Researcher: The target is the toxin ParE1/3/4, with this sequence: MPVKIVWTQAARSGLKKIYKDIAREQPLAADRYAARLRGKILLLVDQPRLGQRHEDISPAARMLVEAPYVVLYETQPNTDDGPIDVIEIVHVVDGRRDLRALY

The starting antibody Fv, numbered sequentially along each chain, is: VH: QVQLVQSGAEVKKPGASVKVSCKASGYTSKLIDINWVRQATGQGLEWMGWMALFNGDTGYAQKFQGRVTMTRNTSISTAYMELSSLRSEDTAVYYCARIRTSSSRRPSDDAYVWGQGTTVTVSS VL: QSVLTQPPSVSAAPGQKVTISCSGSSSNIGEFAVYWYQQLPGTAPKLLIYSDSFRASGIPDRFSGSKSGTSATLGITGLQTGDEADYYCGTWDDSLDDTIVFGGGTKLTVL

Computed backbone of the complex, before any changes:
């Protein structure tokens, strides 16, 4: 079975918020940023462990960076090797603003 | 053991506000999103909104936009839901819950935990 | 008026089977995972089924879920009197700010 990517409420809301903030000033740029971010997330299909572990945030958390934005995600199962069934995108946030809340 | 424990029952008059607390315990993750759902006597479940504990991001159901405010105190892992301009039809049990559109397969169901409920009665 | 439509009640004898339907649209059930909850009288809802068809931990296999198009179904076989409860389906709806929507609930009576 191919790896399934699923999104939480918070992750969808975060992406929408980022898109809307950019689109207010630069509509075409918003589309390009959204495409870049989705493209980065799609790399997880082939490389589900691409994001570095951040156990200080959550036991299962991994972080994928597309500056200035950060994707927090988890794998199921939460393992260091072997097949992955699901990638859950837990949050998509502005790294300049929201990462300080985690640290 | 993961728990969501809510504040006690409230009796309010029309026009007042109510603030219900929801303390999360037993979680090791900073990535806890709290949903609020209410249920009037003999009626179904009604989603009010969600809040991410770590940064305070919220999403409110359109019906409650302008009347609901969700906040948190991260040092005590507590979420709050405040509903203003109360009416008699706001009489309900208010639940906080962890509800995800995705799931993990775990021995315990800690991803799908509901608080015990808080009864709010609005009477004139 | 719920976004997801469930029958208001169903009933059957002990040992029998029932199904509970949940009808939605392409903006909810047609796109997102469906969850089912059991609510016994006086208690908070309890998760039965997640991701359309997977049972929550501790839920016996006589509870099943399925989805086809914009409709979902909860199946309960081997009915017991302890199954008398309200049953709710829930899912996301992306038509208005990524809201969670529930069905109106189905009261199961075991006669």
């Amino acid at each position: 079975m191919p790896v399934k990517i699923v999104w939480t409420q918070a992750a969808r809301s975060g992406l929408k918020k980022i898109y809307k903030d950019i689109a207010r000033e630069q509509p075409l740029a918003a589309d390009r940023y959204a495409a870049r971010l989705r493209g980065k997330i799609l790399l997880l299909v082939d490389q589900p462990r691409l994001g570095q572990r951040h156990e200080d945030i959550s036991p299962a958390a991994r972080m994928l960076v597309e500056a200035p934005y950060v994707v927090l995600y988890e794998t199921q199962p939460n393992t260091d090797d072997g097949p992955i069934d699901v990638i859950e995108i837990v949050h998509v946030v502005d790294g300049r603003r929201d990462l300080r809340a985690l640290y | 053991q993961v728990q969501l424990v809510q504040s006690g029952a409230e009796v309010k008059k029309p026009g007042a506000s109510v603030k219900v607390s929801c303390k999360a315990s037993g979680y090791t993750s900073k990535l806890i999103d709290i949903n609020w759902v209410r249920q009037a006597t003999g009626q179904g479940l009604e989603w009010m909104g969600w809040m991410a504990l770590f940064n305070g991001d919220t999403g409110y159901a359109q019906k409650f936009q302008g009347r609901v405010t969700m906040t948190r105190n991260t040092s005590i892992s507590t979420a709050y839901m405040e509903l203003s301009s109360l009416r008699s039809e706001d009489t309900a049990v208010y639940y906080c819950a962890r509800i995800r559109t995705s799931s993990s397969r775990r021995p315990s169901d800690d991803a799908y935990v509901w608080g015990q409920g808080t009864t709010v009665t609005v009477s004139s | 008026q719920s976004v997801l439509t469930q029958p208001p009640s169903v009933s059957a004898a002990p040992g029998q089977k029932v199904t509970i339907s949940c009808s939605g649209s392409s903006s909810n059930i047609g796109e997102f995972a469906v969850y089912w909850y059991q609510q016994l009288p006086g208690t908070a809802p309890k998760l039965l089924i997640y991701s359309d068809s997977f049972r929550a931990s501790g839920i016996p296999d006589r509870f099943s879920g399925s989805k086809s198009g914009t409709s979902a179904t909860l199946g309960i076989t081997g009915l017991q009197t302890g199954d008398e409860a309200d049953y709710y389906c829930g899912t996301w709806d992306d038509s208005l700010d990524d809201t969670i929507v529930f069905g109106g609930g189905t009261k199961l009576t075991v006669l």

How does it sit on the target?

Modeller: Every structure and binding outcome here is a computer prediction, not a measurement. VH Lys30, Leu31 and Phe54 cover a largely hydrophobic target patch that includes Ile57, Val90 and Leu102. VH Trp50 lies against the target helix bearing Gln9, Ala10 and Ser13, while VL loops gather around its Arg12. VH Arg100 forms salt bridges with target Glu74 and Glu88.

Researcher: What does VL F32Y/D98F do?

Modeller: Predicted binding is essentially unchanged, so the start remains the running best. VL Tyr32 hydrogen-bonds to target Arg12, where phenylalanine rested against it. VL Phe98 trades salt bridges with target Arg12 and Lys16 for packing against Thr8, Gln9 and Arg12, perhaps an even exchange.

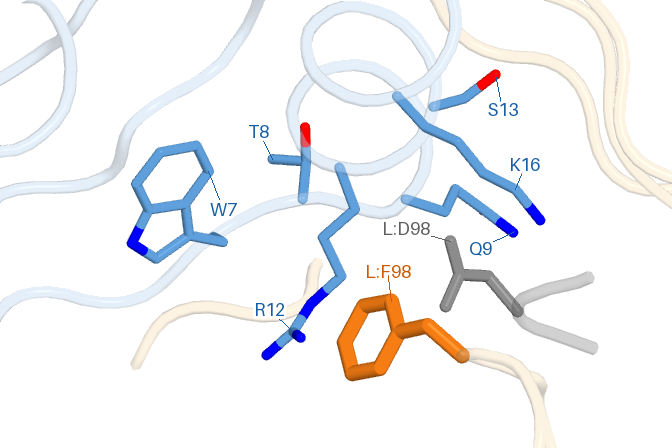
VL D98F is shown near target Thr8, Gln9, Arg12 and Lys16, with the old side chain gray, the new one orange and target residues blue. Dashes in these pictures mark polar contacts in a single prediction; the discussion ignores those that don't recur across predictions.

Researcher: And VH W50G/D57N/S104H?

Modeller: Predicted binding is reduced, and the edits are dropped. Glycine loses the tryptophan's contact with the target helix, and VH Asn57 gives up a salt bridge to target Lys17. VH His104 reaches target Val86, apparently too little to compensate.

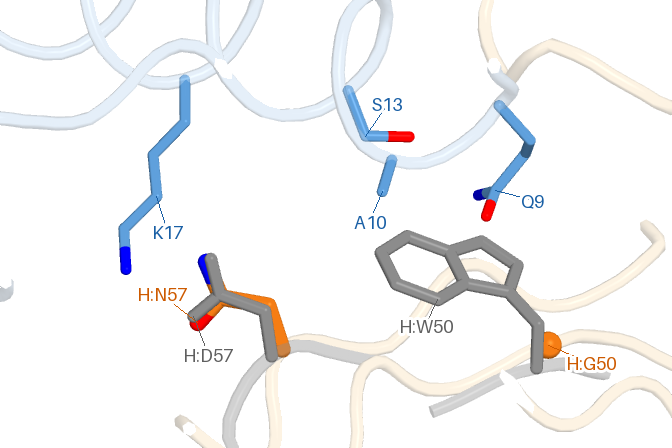
VH W50G/D57N is shown with target Gln9, Ala10, Ser13 and Lys17.

Researcher: How about VH I99T/T101K with VL D98Q?

Modeller: This is a poorer predicted binder than the start. VL Gln98 loses both salt bridges without the packing phenylalanine offered. VH Lys101 only grazes the target, VH position 99 has no stable contact either way, and VH Ser102 loses its hydrogen bond to target Glu88. No single edit can be blamed.

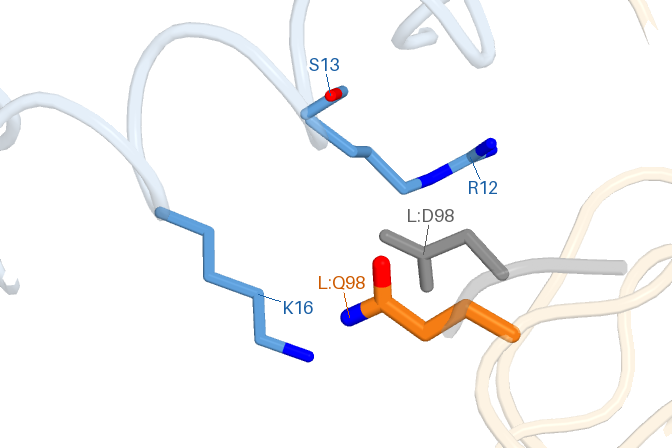
VL D98Q is shown beside target Arg12, Ser13 and Lys16.

Researcher: What comes of VH T101P with VL A33D/W92F?

Modeller: Predicted binding is improved, making this the running best. VH Pro101 rests against target Thr8, which threonine only brushed, and proline may also stiffen the loop. The smaller VL Phe92 keeps contact with target Gln9 but leaves Thr8 and Arg12, while VL Asp33 has no consistent partner. This trial cannot separate their contributions.

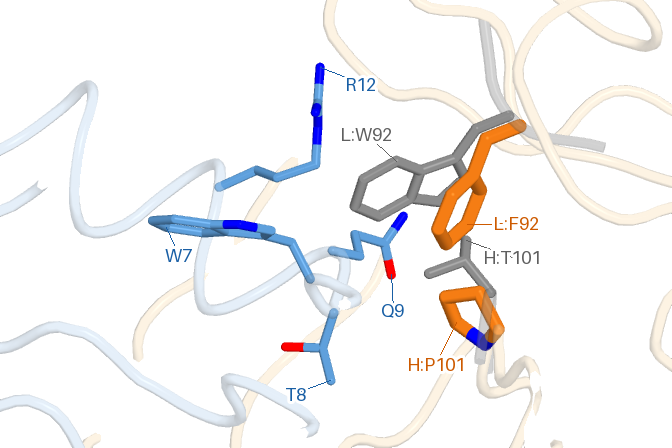
VL W92F and VH T101P are shown with target Trp7, Thr8, Gln9 and Arg12.

Researcher: What about VH K30L/N35D with VL I100T?

Modeller: Predicted binding is reduced against the new running best. VH Leu30 keeps the backbone hydrogen bond to target Ile57 but cannot make lysine's bond to the Leu102 backbone. The other edited positions still only skim target Gln9. VH Arg100 also loses its salt bridge to target Glu74, which may matter, although VH Arg106 takes it up.

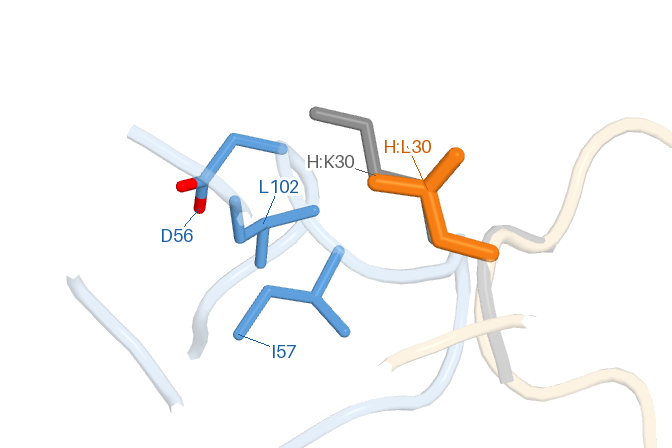
VH K30L is shown near target Asp56, Ile57 and Leu102.

Researcher: How does VH T28Y/S29Q fare?

Modeller: It is a poorer predicted binder. The small original residues sit against target Pro59 and Ser58, and neither replacement holds a contact. Neighbouring VH Lys30 loses its backbone hydrogen bond to target Ile57, suggesting that the added bulk displaces the loop.

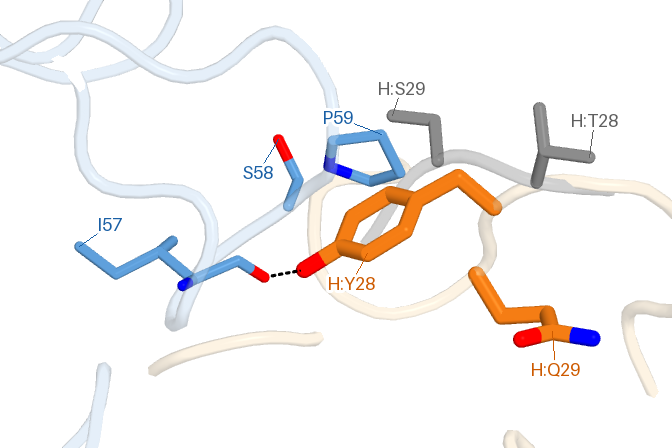
VH T28Y/S29Q is shown with target Ile57, Ser58 and Pro59, the old binder overlaid on the new pose.

Researcher: And VH D33N on its own?

Modeller: It gives a better predicted binder and is carried forward. Aspartate's hydrogen bond to target His91 goes, leaving asparagine in light contact with Thr8, Ala10 and His91. VH Asn35 gains a hydrogen bond to target Gln9, and VH Leu31 shifts from target Leu72 toward Ser58 and Glu74. One possibility is that a neutral amide costs less to shield from water than a charge does.

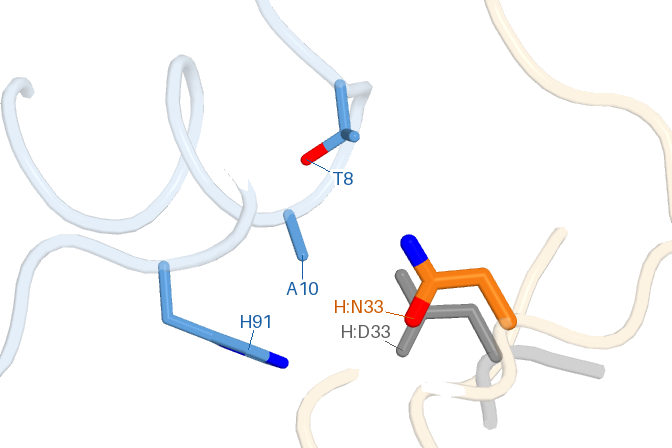
VH D33N is shown among target Thr8, Ala10 and His91.

Researcher: What happens with VH N35R?

Modeller: Predicted binding is greatly reduced. Arginine still hydrogen-bonds to target Gln9, but VH Thr28 parts from target Pro59, and VH Pro101 from target Thr8. The long, charged side chain may crowd the interface.

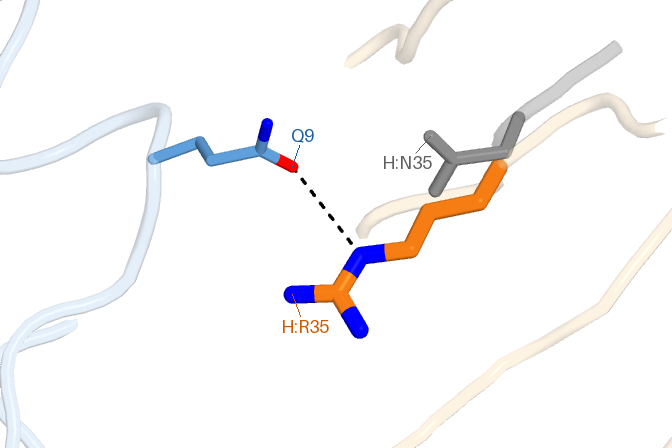
VH N35R is shown next to target Gln9.

Researcher: What about restoring tryptophan with VL F92W?

Modeller: Predicted binding is about unchanged, so phenylalanine stays. Either ring lies against target Gln9. This suggests the earlier gain owed more to VH T101P, VL A33D or both than to VL W92F.

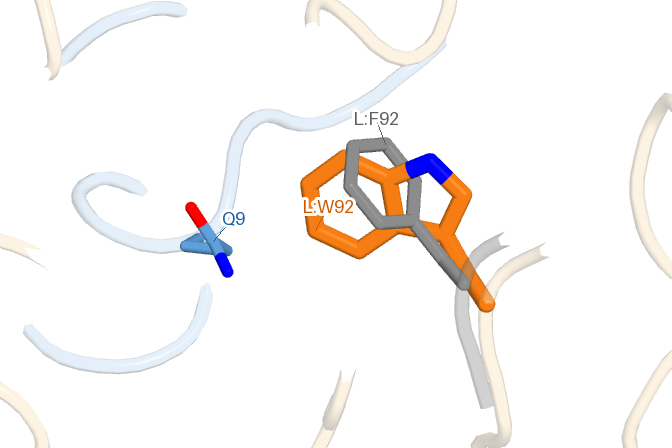
VL F92W is shown beside target Gln9.

Researcher: And VH T28M/L31R?

Modeller: This is a far poorer predicted binder, with no reliable placement on the target, so new contacts cannot be read. In the running best, VH Thr28 meets target Pro59, and VH Leu31 nestles among target Ile57, Ser58, Glu74 and Val90. Arginine plausibly fits that partly hydrophobic site badly, though methionine could also contribute.

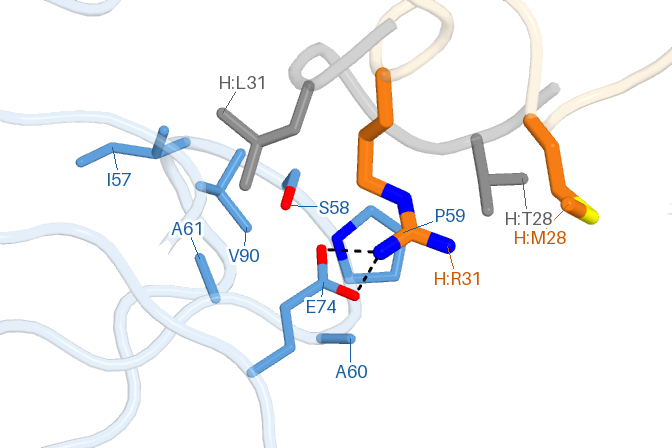
VH T28M/L31R is shown with target Ile57, Ser58, Pro59, Glu74 and Val90.

Researcher: What does VH A111S do?

Modeller: It leaves predicted binding about the same and is not kept. Neither residue engages the target. A salt bridge from VH Arg105 to target Asp85 disappears at no evident cost.

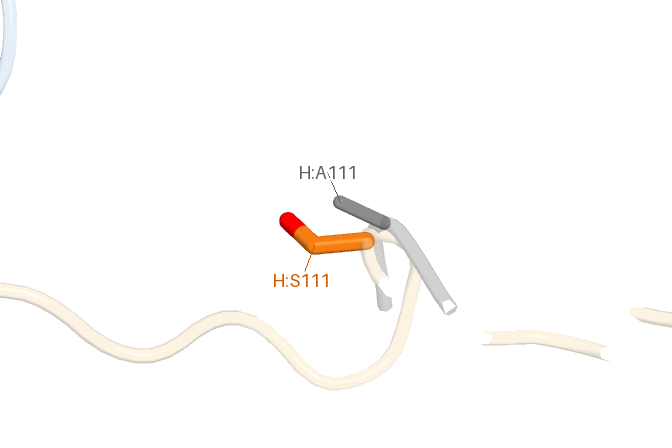
VH A111S is shown with no target residue close enough to draw.

Researcher: How about VH R106Y?

Modeller: Predicted binding is effectively unchanged, and arginine stays. Tyrosine gives up the salt bridge to target Asp85 but spreads its packing from Pro77 and Asp85 to include Gln76 and Val86. Broader contact may offset the lost charge pair.

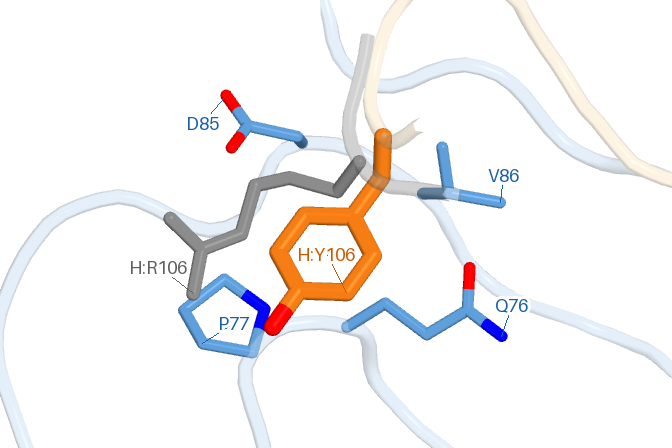
VH R106Y is shown against target Gln76, Pro77, Asp85 and Val86.

Researcher: And VH N33D/R105K/R106Y together?

Modeller: Predicted binding is reduced. VH Lys105 keeps the salt bridge to target Asp85 but loses a hydrogen bond to the Pro2 backbone, while VH Tyr106 packs much as it did alone. VH Asp33 regains its bond to target His91 as VH Asn35 loses its bond to target Gln9. Since VH N33D undoes an isolated gain, it is the likeliest cause.

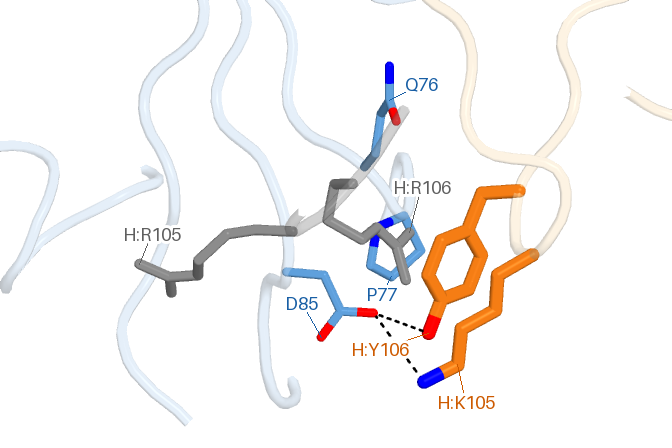
VH R105K/R106Y is shown with target Gln76, Pro77 and Asp85, the old binder overlaid on the new pose.

Researcher: What comes of VH A52H?

Modeller: Predicted binding is sharply reduced, and no trustworthy bound arrangement emerges. Alanine sits just within reach of target Ala10 and His91, so there is probably no room for a ring.

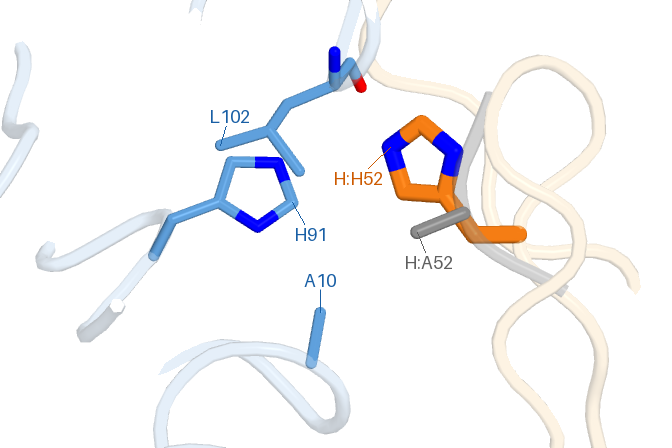
VH A52H is shown near target Ala10, His91 and Leu102.

Researcher: What about VH W50E?

Modeller: It makes a much poorer predicted binder. Glutamate keeps none of tryptophan's packing against target Gln9, Ala10 and Ser13, and VH Asn35 loses its hydrogen bond to that same glutamine. Together with the glycine trial, this suggests that the helix favors a broad aromatic partner.

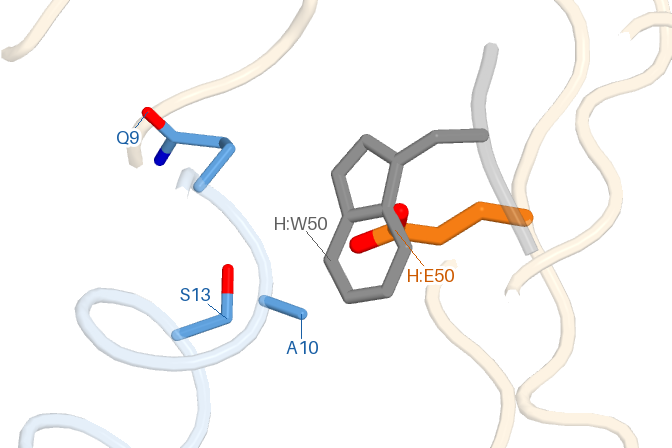
VH W50E is shown with target Gln9, Ala10 and Ser13.

Researcher: How does VH S103A with VL L96S fare?

Modeller: Predicted binding is improved, and both edits are kept. VH Ala103 touches target Val86 more lightly than serine did, and VL position 96 has no stable contact before or after, so their own contacts do not explain the gain. The VH loop may settle better, since its Pro101 now meets target Glu88, and its Ser102 gains contact with target Val6 and a backbone hydrogen bond to Gln76.

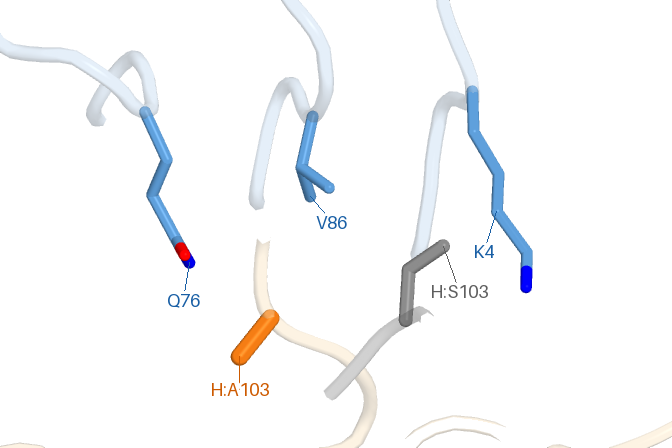
VH S103A is shown near target Lys4, Gln76 and Val86.

Researcher: Which design is best overall?

Modeller: The one carrying VH D33N/T101P/S103A and VL A33D/W92F/L96S. It is a far better predicted binder than the start, with a confidently modelled interface. Its sequence is: VH: QVQLVQSGAEVKKPGASVKVSCKASGYTSKLININWVRQATGQGLEWMGWMALFNGDTGYAQKFQGRVTMTRNTSISTAYMELSSLRSEDTAVYYCARIRPSASRRPSDDAYVWGQGTTVTVSS VL: QSVLTQPPSVSAAPGQKVTISCSGSSSNIGEFDVYWYQQLPGTAPKLLIYSDSFRASGIPDRFSGSKSGTSATLGITGLQTGDEADYYCGTFDDSSDDTIVFGGGTKLTVL

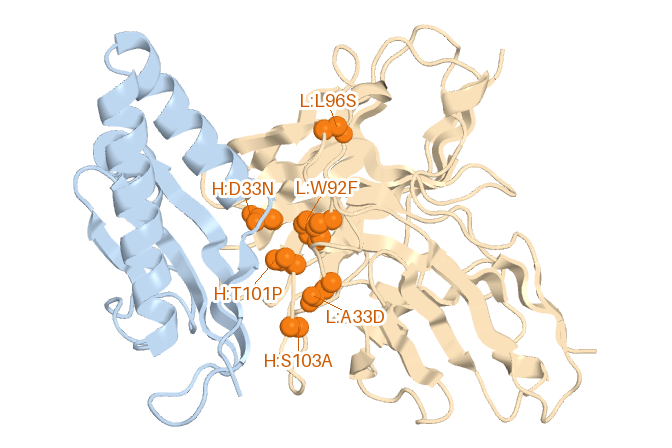
The whole final complex is shown with the target pale blue, the binder pale orange and side chains that differ from the start as orange spheres.

Researcher: What does this target want from a binder?

Modeller: The predictions favor tryptophan at VH 50 against the target helix, with neutral asparagines at VH 33 and 35 and a small residue at VH 52. Single edits support each of these. Combined edits suggest keeping small residues at VH 28 and 29, followed by Lys30 and hydrophobic Leu31, along target Ile57 to Pro59. They also favor a VH loop with Pro101 and Ala103 beside the target's strands.

In the final model, VH Phe54 covers target Leu72, His91 and Leu102. Salt bridges join VH Arg100 to target Glu74 and Glu88, VL Glu31 to target Arg12, and VL Asp33 to target Lys4, though no trial isolates these residues. VL 92 accepts phenylalanine or tryptophan, and VH 106 arginine or tyrosine.

The predictions disfavor stripping the ring from VH 50, placing an acid at VH 33, or adding bulk at VH 35 or 52. With less certainty, they also disfavor larger side chains at VH 28 and 29, and arginine at VH 31.